# Minibinder changes at the surface of ribosomal protein bS6

The target was small ribosomal subunit protein bS6 from Onion yellows phytoplasma.

Target sequence: MKKYEIMYILRPNLDSKDVKKINDTLQNVFLQAPNQILEQNEIGLKDLAYLIDNHKKGYYNWLMVKADNDAVLEFNRIVKITEEIIRFIFIKDKE

Starting binder sequence: QEEDLAEFKNFPGAVVLPDEDGNPYVVGKGKKYKDARKLLTKSVRRLIARAYRAARKSMELKVKLFEALDLFVQTLDVKELEKRLNEILKLQ

This is the structural model for those sequences.
Amino acid sequence: MKKYEIMYILRPNLDSKDVKKINDTLQNVFLQAPNQILEQNEIGLKDLAYLIDNHKKGYYNWLMVKADNDAVLEFNRIVKITEEIIRFIFIKDKE
Amino acid sequence: QEEDLAEFKNFPGAVVLPDEDGNPYVVGKGKKYKDARKLLTKSVRRLIARAYRAARKSMELKVKLFEALDLFVQTLDVKELEKRLNEILKLQ
């Protein structure tokens, strides 16, 4: 089990129902035991510091999780096939 | 460390991993992750660690940190990375 901070950005043209569906899908990866969501913050729509895929805005989401390797691989698989996610970054905590 | 890299090999986004001293270094996808590691001296890695700690309790600063790291993976511009990290430190 390792601790990660994850920030992911959704494209701006999503209604709240679509945002919820994507967030639920991603967060469910970390709700399966022994994984754990430690903190979560739906930051929301913000101006981007630079263009991403021609978007000037993005919908920011932040998670702090404890996750095994299988959960990280599954998250990685989902982000590869989810076009609505325009950026994501993993920061592995030293713990 | 190599086990951690295997999980993120060909990862389509930016990944920040701790080195042996707990200082962060940035990896990106494909060939860029190797170049990014060469550009991140110990001094730059410590600057990232300082900015990370400064942003710990501020979601606004976390956003700025994420943007700085993501831009670095896209451009490999260490000077721009350092500039943005120092801005975070001034805003804490």

All structures and binding outcomes here were computed, not measured.

## Side chains in and around helices 1 and 4

F8V+F11W changed two binder aromatics: F8 in helix 1, which lay against target Y4, V72 and F90, and loop residue F11, against target N76, F88 and F90. The pair was best read as neutral for predicted binding. V8 made no lasting contact, while W11 kept target N76 and F88, suggesting that the F8 ring was dispensable.

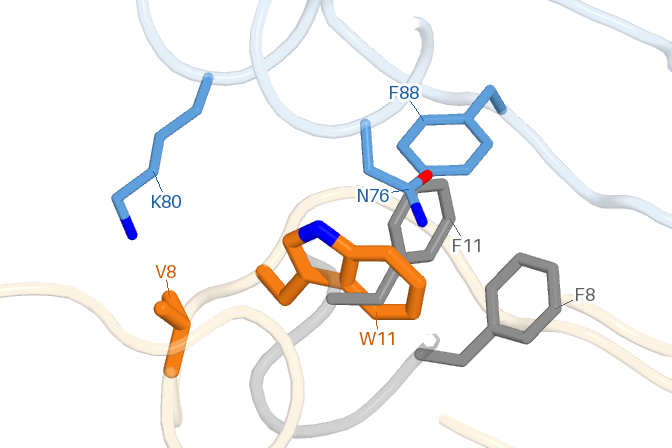
F8V+F11W near target N76, K80 and F88, with the old binder overlaid on the new pose (old side chains gray, new orange, target blue). The close-ups each come from a single predicted structure, whose polar contacts are dashed; a bond that most other predictions lack is treated as absent in the text.

F8Y+F66L altered F8 again, along with helix 4's F66, which touched target M7, I9, Y60, F88 and I89. Against the working design, still the starting sequence, it lost on predicted binding. Y8 only grazed the target, and L66 met target M7, I89 and I91. Thinner hydrophobic packing may have mattered in this pose, but neither change was isolated.

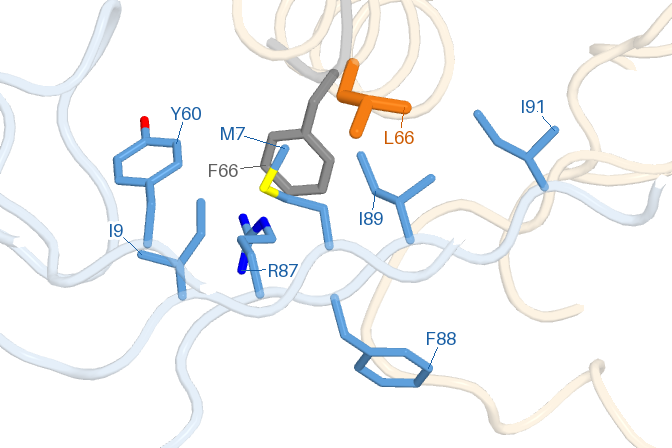
F66L among target M7, I9, Y60, R87, F88, I89 and I91.

L17D+G22D put acids on strand 1, where L17 rested on target K92, and strand 2, where G22 brushed target K94. Modelled affinity stayed where it was. D17 formed a salt bridge with target K92 and D22 held no contact. Binder D4 lost its bridges to target K2 and K92, perhaps cancelling the gain.

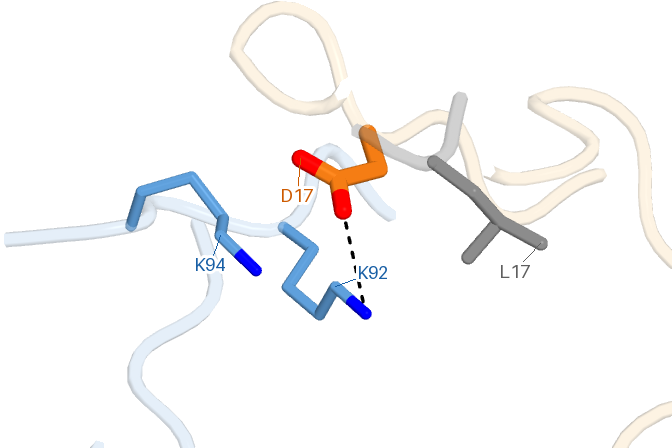
L17D beside target K92 and K94.

A14V+L71P replaced loop residue A14, which touched target I89 and bonded to the F90 backbone, and helix 4's L71, which contacted target Y50. The mutant was predicted to associate about as readily as the working design. V14 added a backbone hydrogen bond to target F88, while P71 lost one to target Y50, plausibly an even trade.

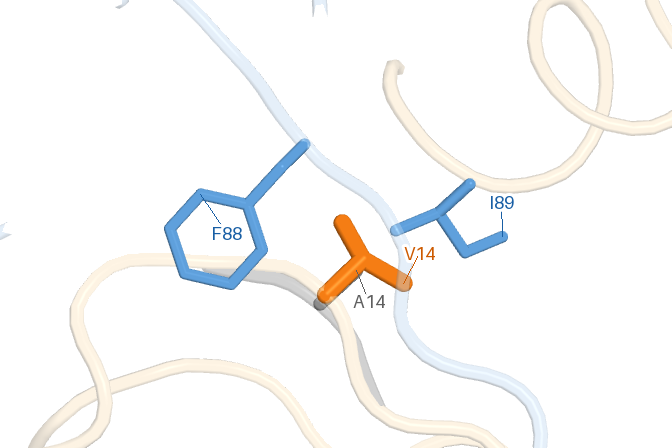
A14V beside target F88 and I89.

V63I+L71H changed helix 4 residues lying against target Y60 and Y50, respectively. The prediction was a wash. H71 preserved leucine's contacts and I63 additionally reached target I43 and K46, so wider coverage there apparently added little.

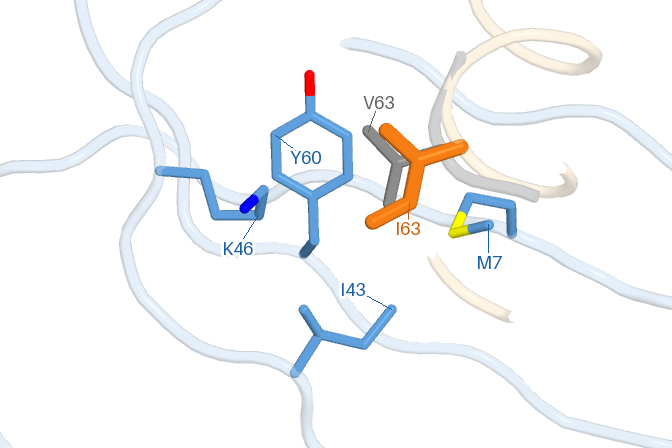
V63I near target M7, I43, K46 and Y60.

E7L+F8K removed the charge from binder E7, next to target N69, and put one in place of the F8 ring. This amounted to a neutral change in computed binding. The pose shifted, neither new residue held a contact, and binder D4 lost both salt bridges. The contacts did not explain the tie.

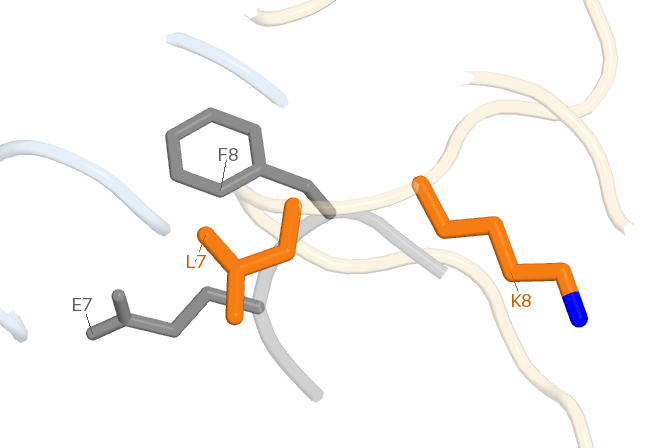
E7L+F8K with the old binder overlaid on the new pose and no target residue near enough to draw.

## Strand 2 and the end of helix 4

P24L+Q74H changed strand 2's P24, which had no stable partner, and helix 4's Q74, which skimmed target R87. Against the working design, it won on predicted binding and was carried forward. H74 settled against target R87, and L24 lightly touched target K92. The ring may have offered arginine a flat surface, or removing proline may have freed a backbone NH for strand pairing.

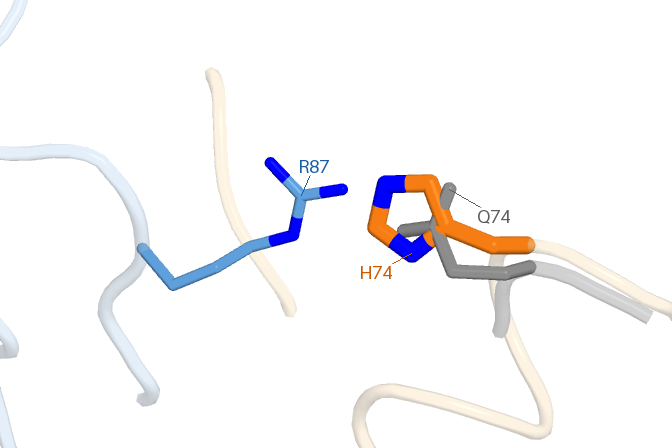
Q74H beside target R87.

## Helix 1 and the adjoining loop

E7D+F8Y shortened binder E7, now hydrogen-bonded to target Y4, and added a hydroxyl to F8, which touched target V72 and F90. Expected affinity held roughly steady. D7 lost contact and Y8 merely brushed target K92, suggesting that the old contacts contributed little.

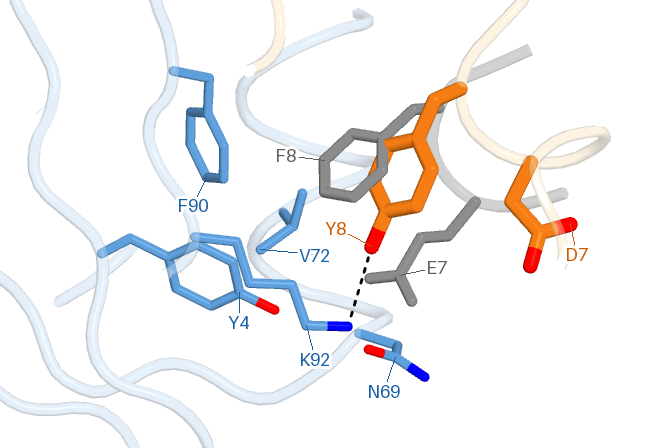
E7D+F8Y near target Y4, N69, V72, F90 and K92.

E7L+K62L replaced the same glutamate and helix 4's K62, which bridged to target E5 and leaned on W62. The mutant was modelled to associate about as readily as the working design. L7 met target N69, V72 and L73, while L62 kept only target W62. New packing may have offset the missing salt bridge.

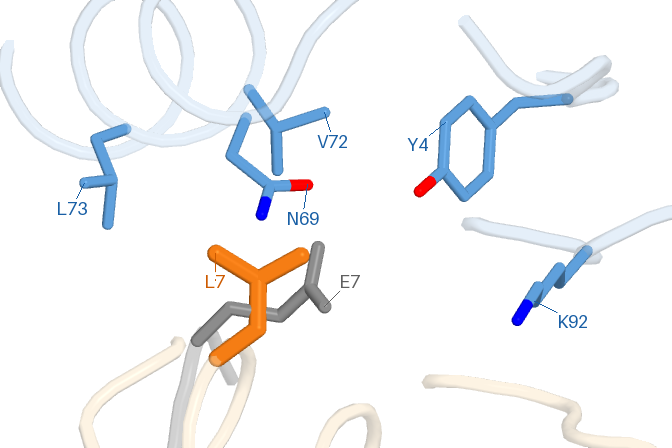
E7L near target Y4, N69, V72, L73 and K92.

E7L+F11L again replaced E7, this time with F11, which still lay against target N76, F88 and F90. It was a predicted improvement and became the working design. L7 touched target N69 and L73, L11 touched target L73 and N76, and binder D4 regained its bridge to target K2. The leucines probably formed a small hydrophobic cluster around target L73, though their separate shares were unresolved.

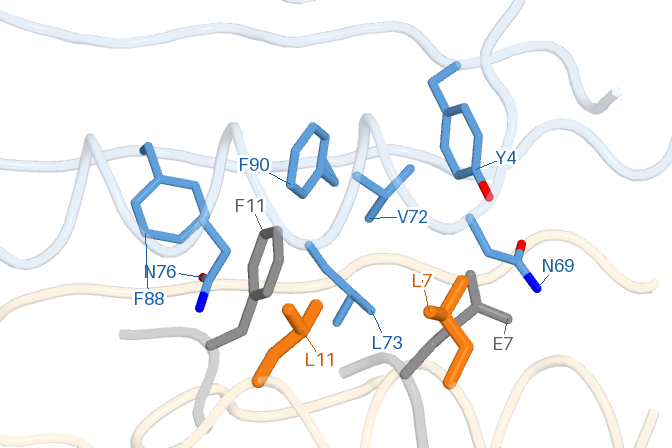
E7L+F11L near target Y4, N69, V72, L73, N76, F88 and F90.

L11F+D70S reverted that loop leucine and shortened helix 4's D70, which hydrogen-bonded to target Y50 and paired with R87. The result was a downgrade in predicted binding. F11 reached target V72, N76, F88 and F90 but not L73, and S70 scarcely reached either former partner. Losing either the leucine cluster or the polar bonds could have been responsible.

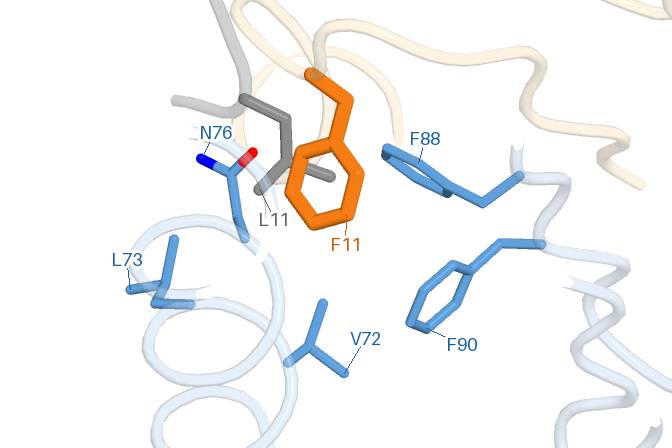
L11F among target V72, L73, N76, F88 and F90.

## Strand 2 and the helices around it

L24D+V63L changed binder L24, by now resting on target K92 and bonded to its backbone, and V63, which touched target M7 and Y60. Against the working design, it lost heavily on predicted binding. D24 hardly met target K92, and binder N23 and G28 lost their bonds to the target backbone. L63 added target I43 and K46, as I63 had without harm, so disrupted strand pairing seemed the likelier cause.

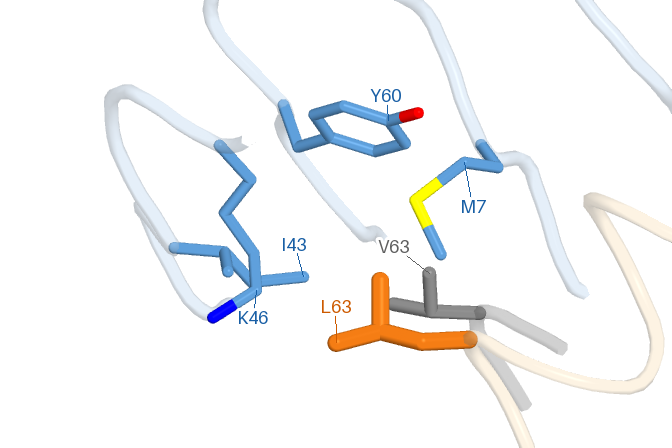
V63L near target M7, I43, K46 and Y60.

L7E+F66M replaced binder L7, against target N69 and L73, and F66, now against target M7 and I89. Computed affinity fell sharply. The pose shifted, E7 made a backbone hydrogen bond with target N76, and binder L24 lost its bond to target K92. M66 kept its partners and added target I9 and Y60, so a charge in the leucine cluster was the more plausible problem.

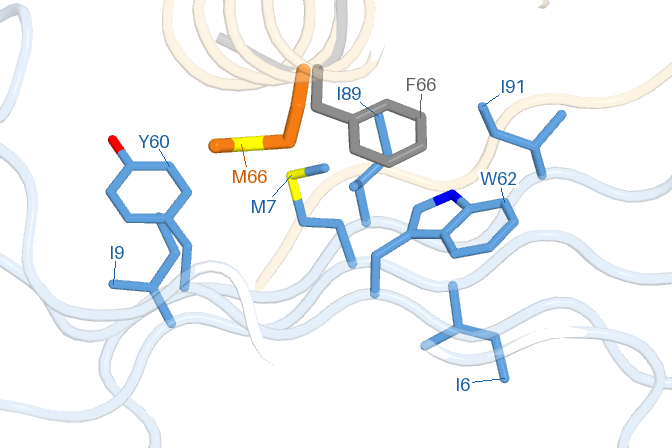
F66M among target I6, M7, I9, Y60, W62, I89 and I91.

G28D+F66V changed F66 together with strand 2's G28, which was backbone-bonded to target F88. The mutant was expected to associate about as readily as the working design. D28 kept that bond and also leaned on target F88, while V66 still touched target M7 and I89. A smaller hydrophobic side chain apparently sufficed.

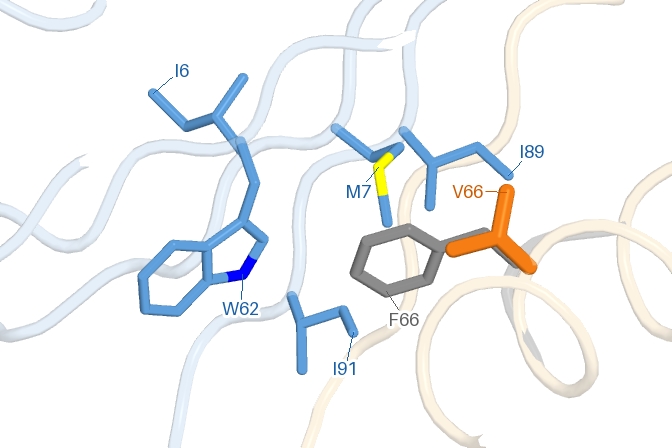
F66V among target I6, M7, W62, I89 and I91.

L24A+F66M trimmed the leucine lying on target K92 and again replaced the F66 ring. In the models it was a wash. A24 retained the backbone bond, which seemed to matter more than side-chain bulk. M66 met target M7, I9, Y60 and I89 as before, further implicating L7E in the earlier fall.

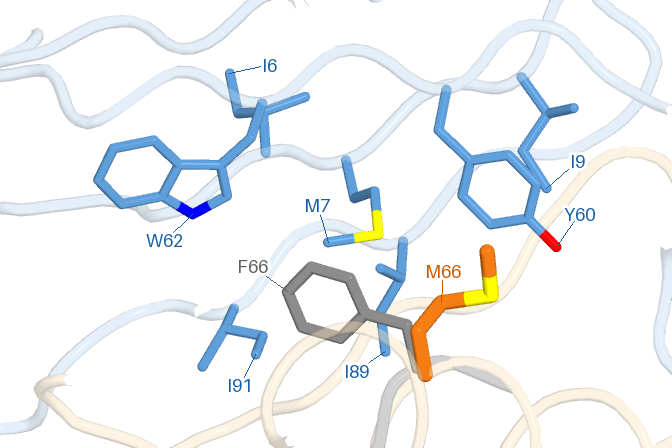
F66M, in the L24A+F66M mutant, among target I6, M7, I9, Y60, W62, I89 and I91.

Y25E+E67V changed strand 2's Y25, which covered target I91, and helix 4's E67, which touched target A49 and hydrogen-bonded to Y60. It counted as a downgrade in modelled binding. The pose moved, E25 held no contact, V67 touched target Y60 without bonding, and binder L24 lost its backbone pairing. An acid probably suited target I91 poorly, though the lost bond to target Y60 may also have counted.

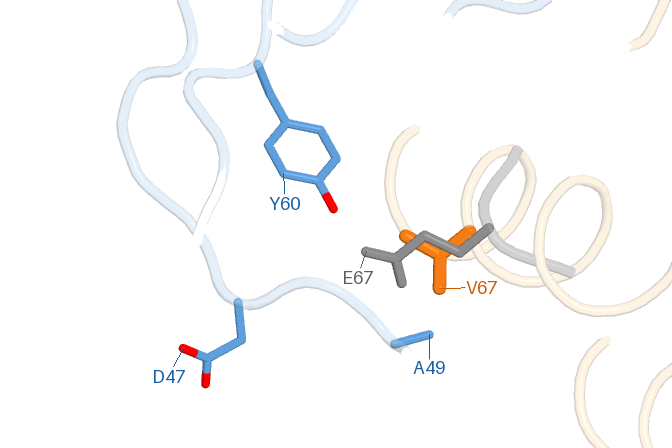
E67V near target D47, A49 and Y60.

D4Q+M59Y neutralized helix 1's D4, which bridged to target K2 and K92, and enlarged helix 4's M59, which lay on target N41, I43 and W62. It lost to the working design on predicted binding. Q4 touched target K92 without either bridge, while Y59 kept methionine's partners and hydrogen-bonded to target E39. The pose shifted and binder L24 again came unpaired, perhaps through the lost charge or the added bulk.

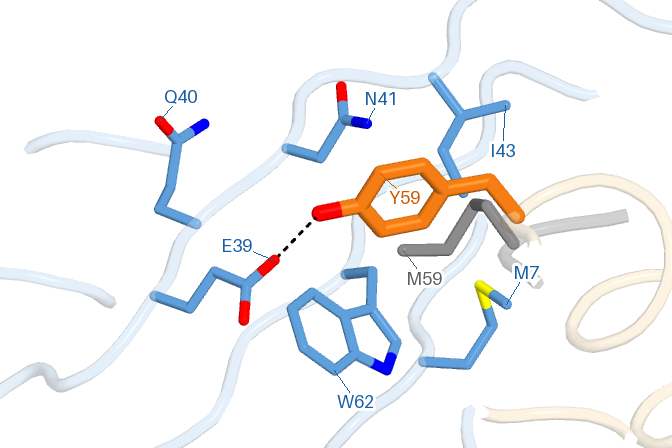
M59Y near target M7, E39, Q40, N41, I43 and W62.

## The whole interface

The best design overall carried E7L+F11L+P24L+Q74H. It was predicted to bind far better than the start, with a confidently modelled interface.

Final binder sequence: QEEDLALFKNLPGAVVLPDEDGNLYVVGKGKKYKDARKLLTKSVRRLIARAYRAARKSMELKVKLFEALDLFVHTLDVKELEKRLNEILKLQ

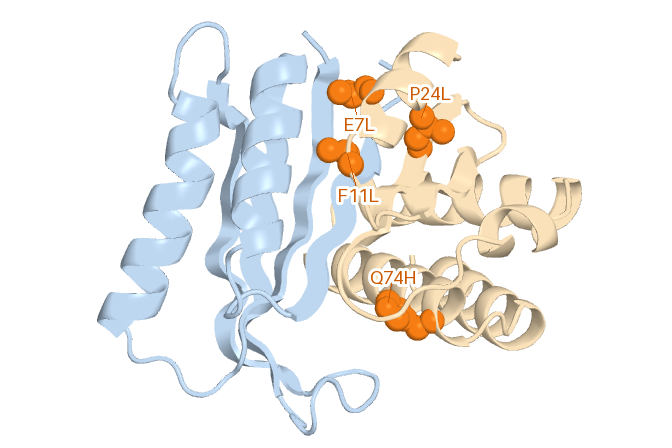
The final complex, with the target pale blue, the binder pale orange and the side chains of E7L+F11L+P24L+Q74H as orange spheres.

The predictions favored a binder strand that paired its backbone at positions 24, 26 and 28 with target K92, F90 and F88, with binder Y25 covering target I91. Beside it, they favored leucines at binder positions 7 and 11 around target L73, and an acid at position 4 facing target K2 and K92.

Along helix 4, the preferred design placed hydrophobic side chains at positions 59, 63 and 66 over target I43, W62, M7 and I89. Its polar E67, D70 and H74 then bonded to target Y60, Y50 and R87. Binder position 8 tolerated several side chains, position 24 accepted alanine, and position 66 accepted valine or methionine.

The models argued against acids at binder positions 7, 24 and 25, and against giving up the D4 or D70 salt bridges, although each warning came from paired changes. Extra side-chain contacts did not rescue predicted binding in mutants whose strand pairing had loosened.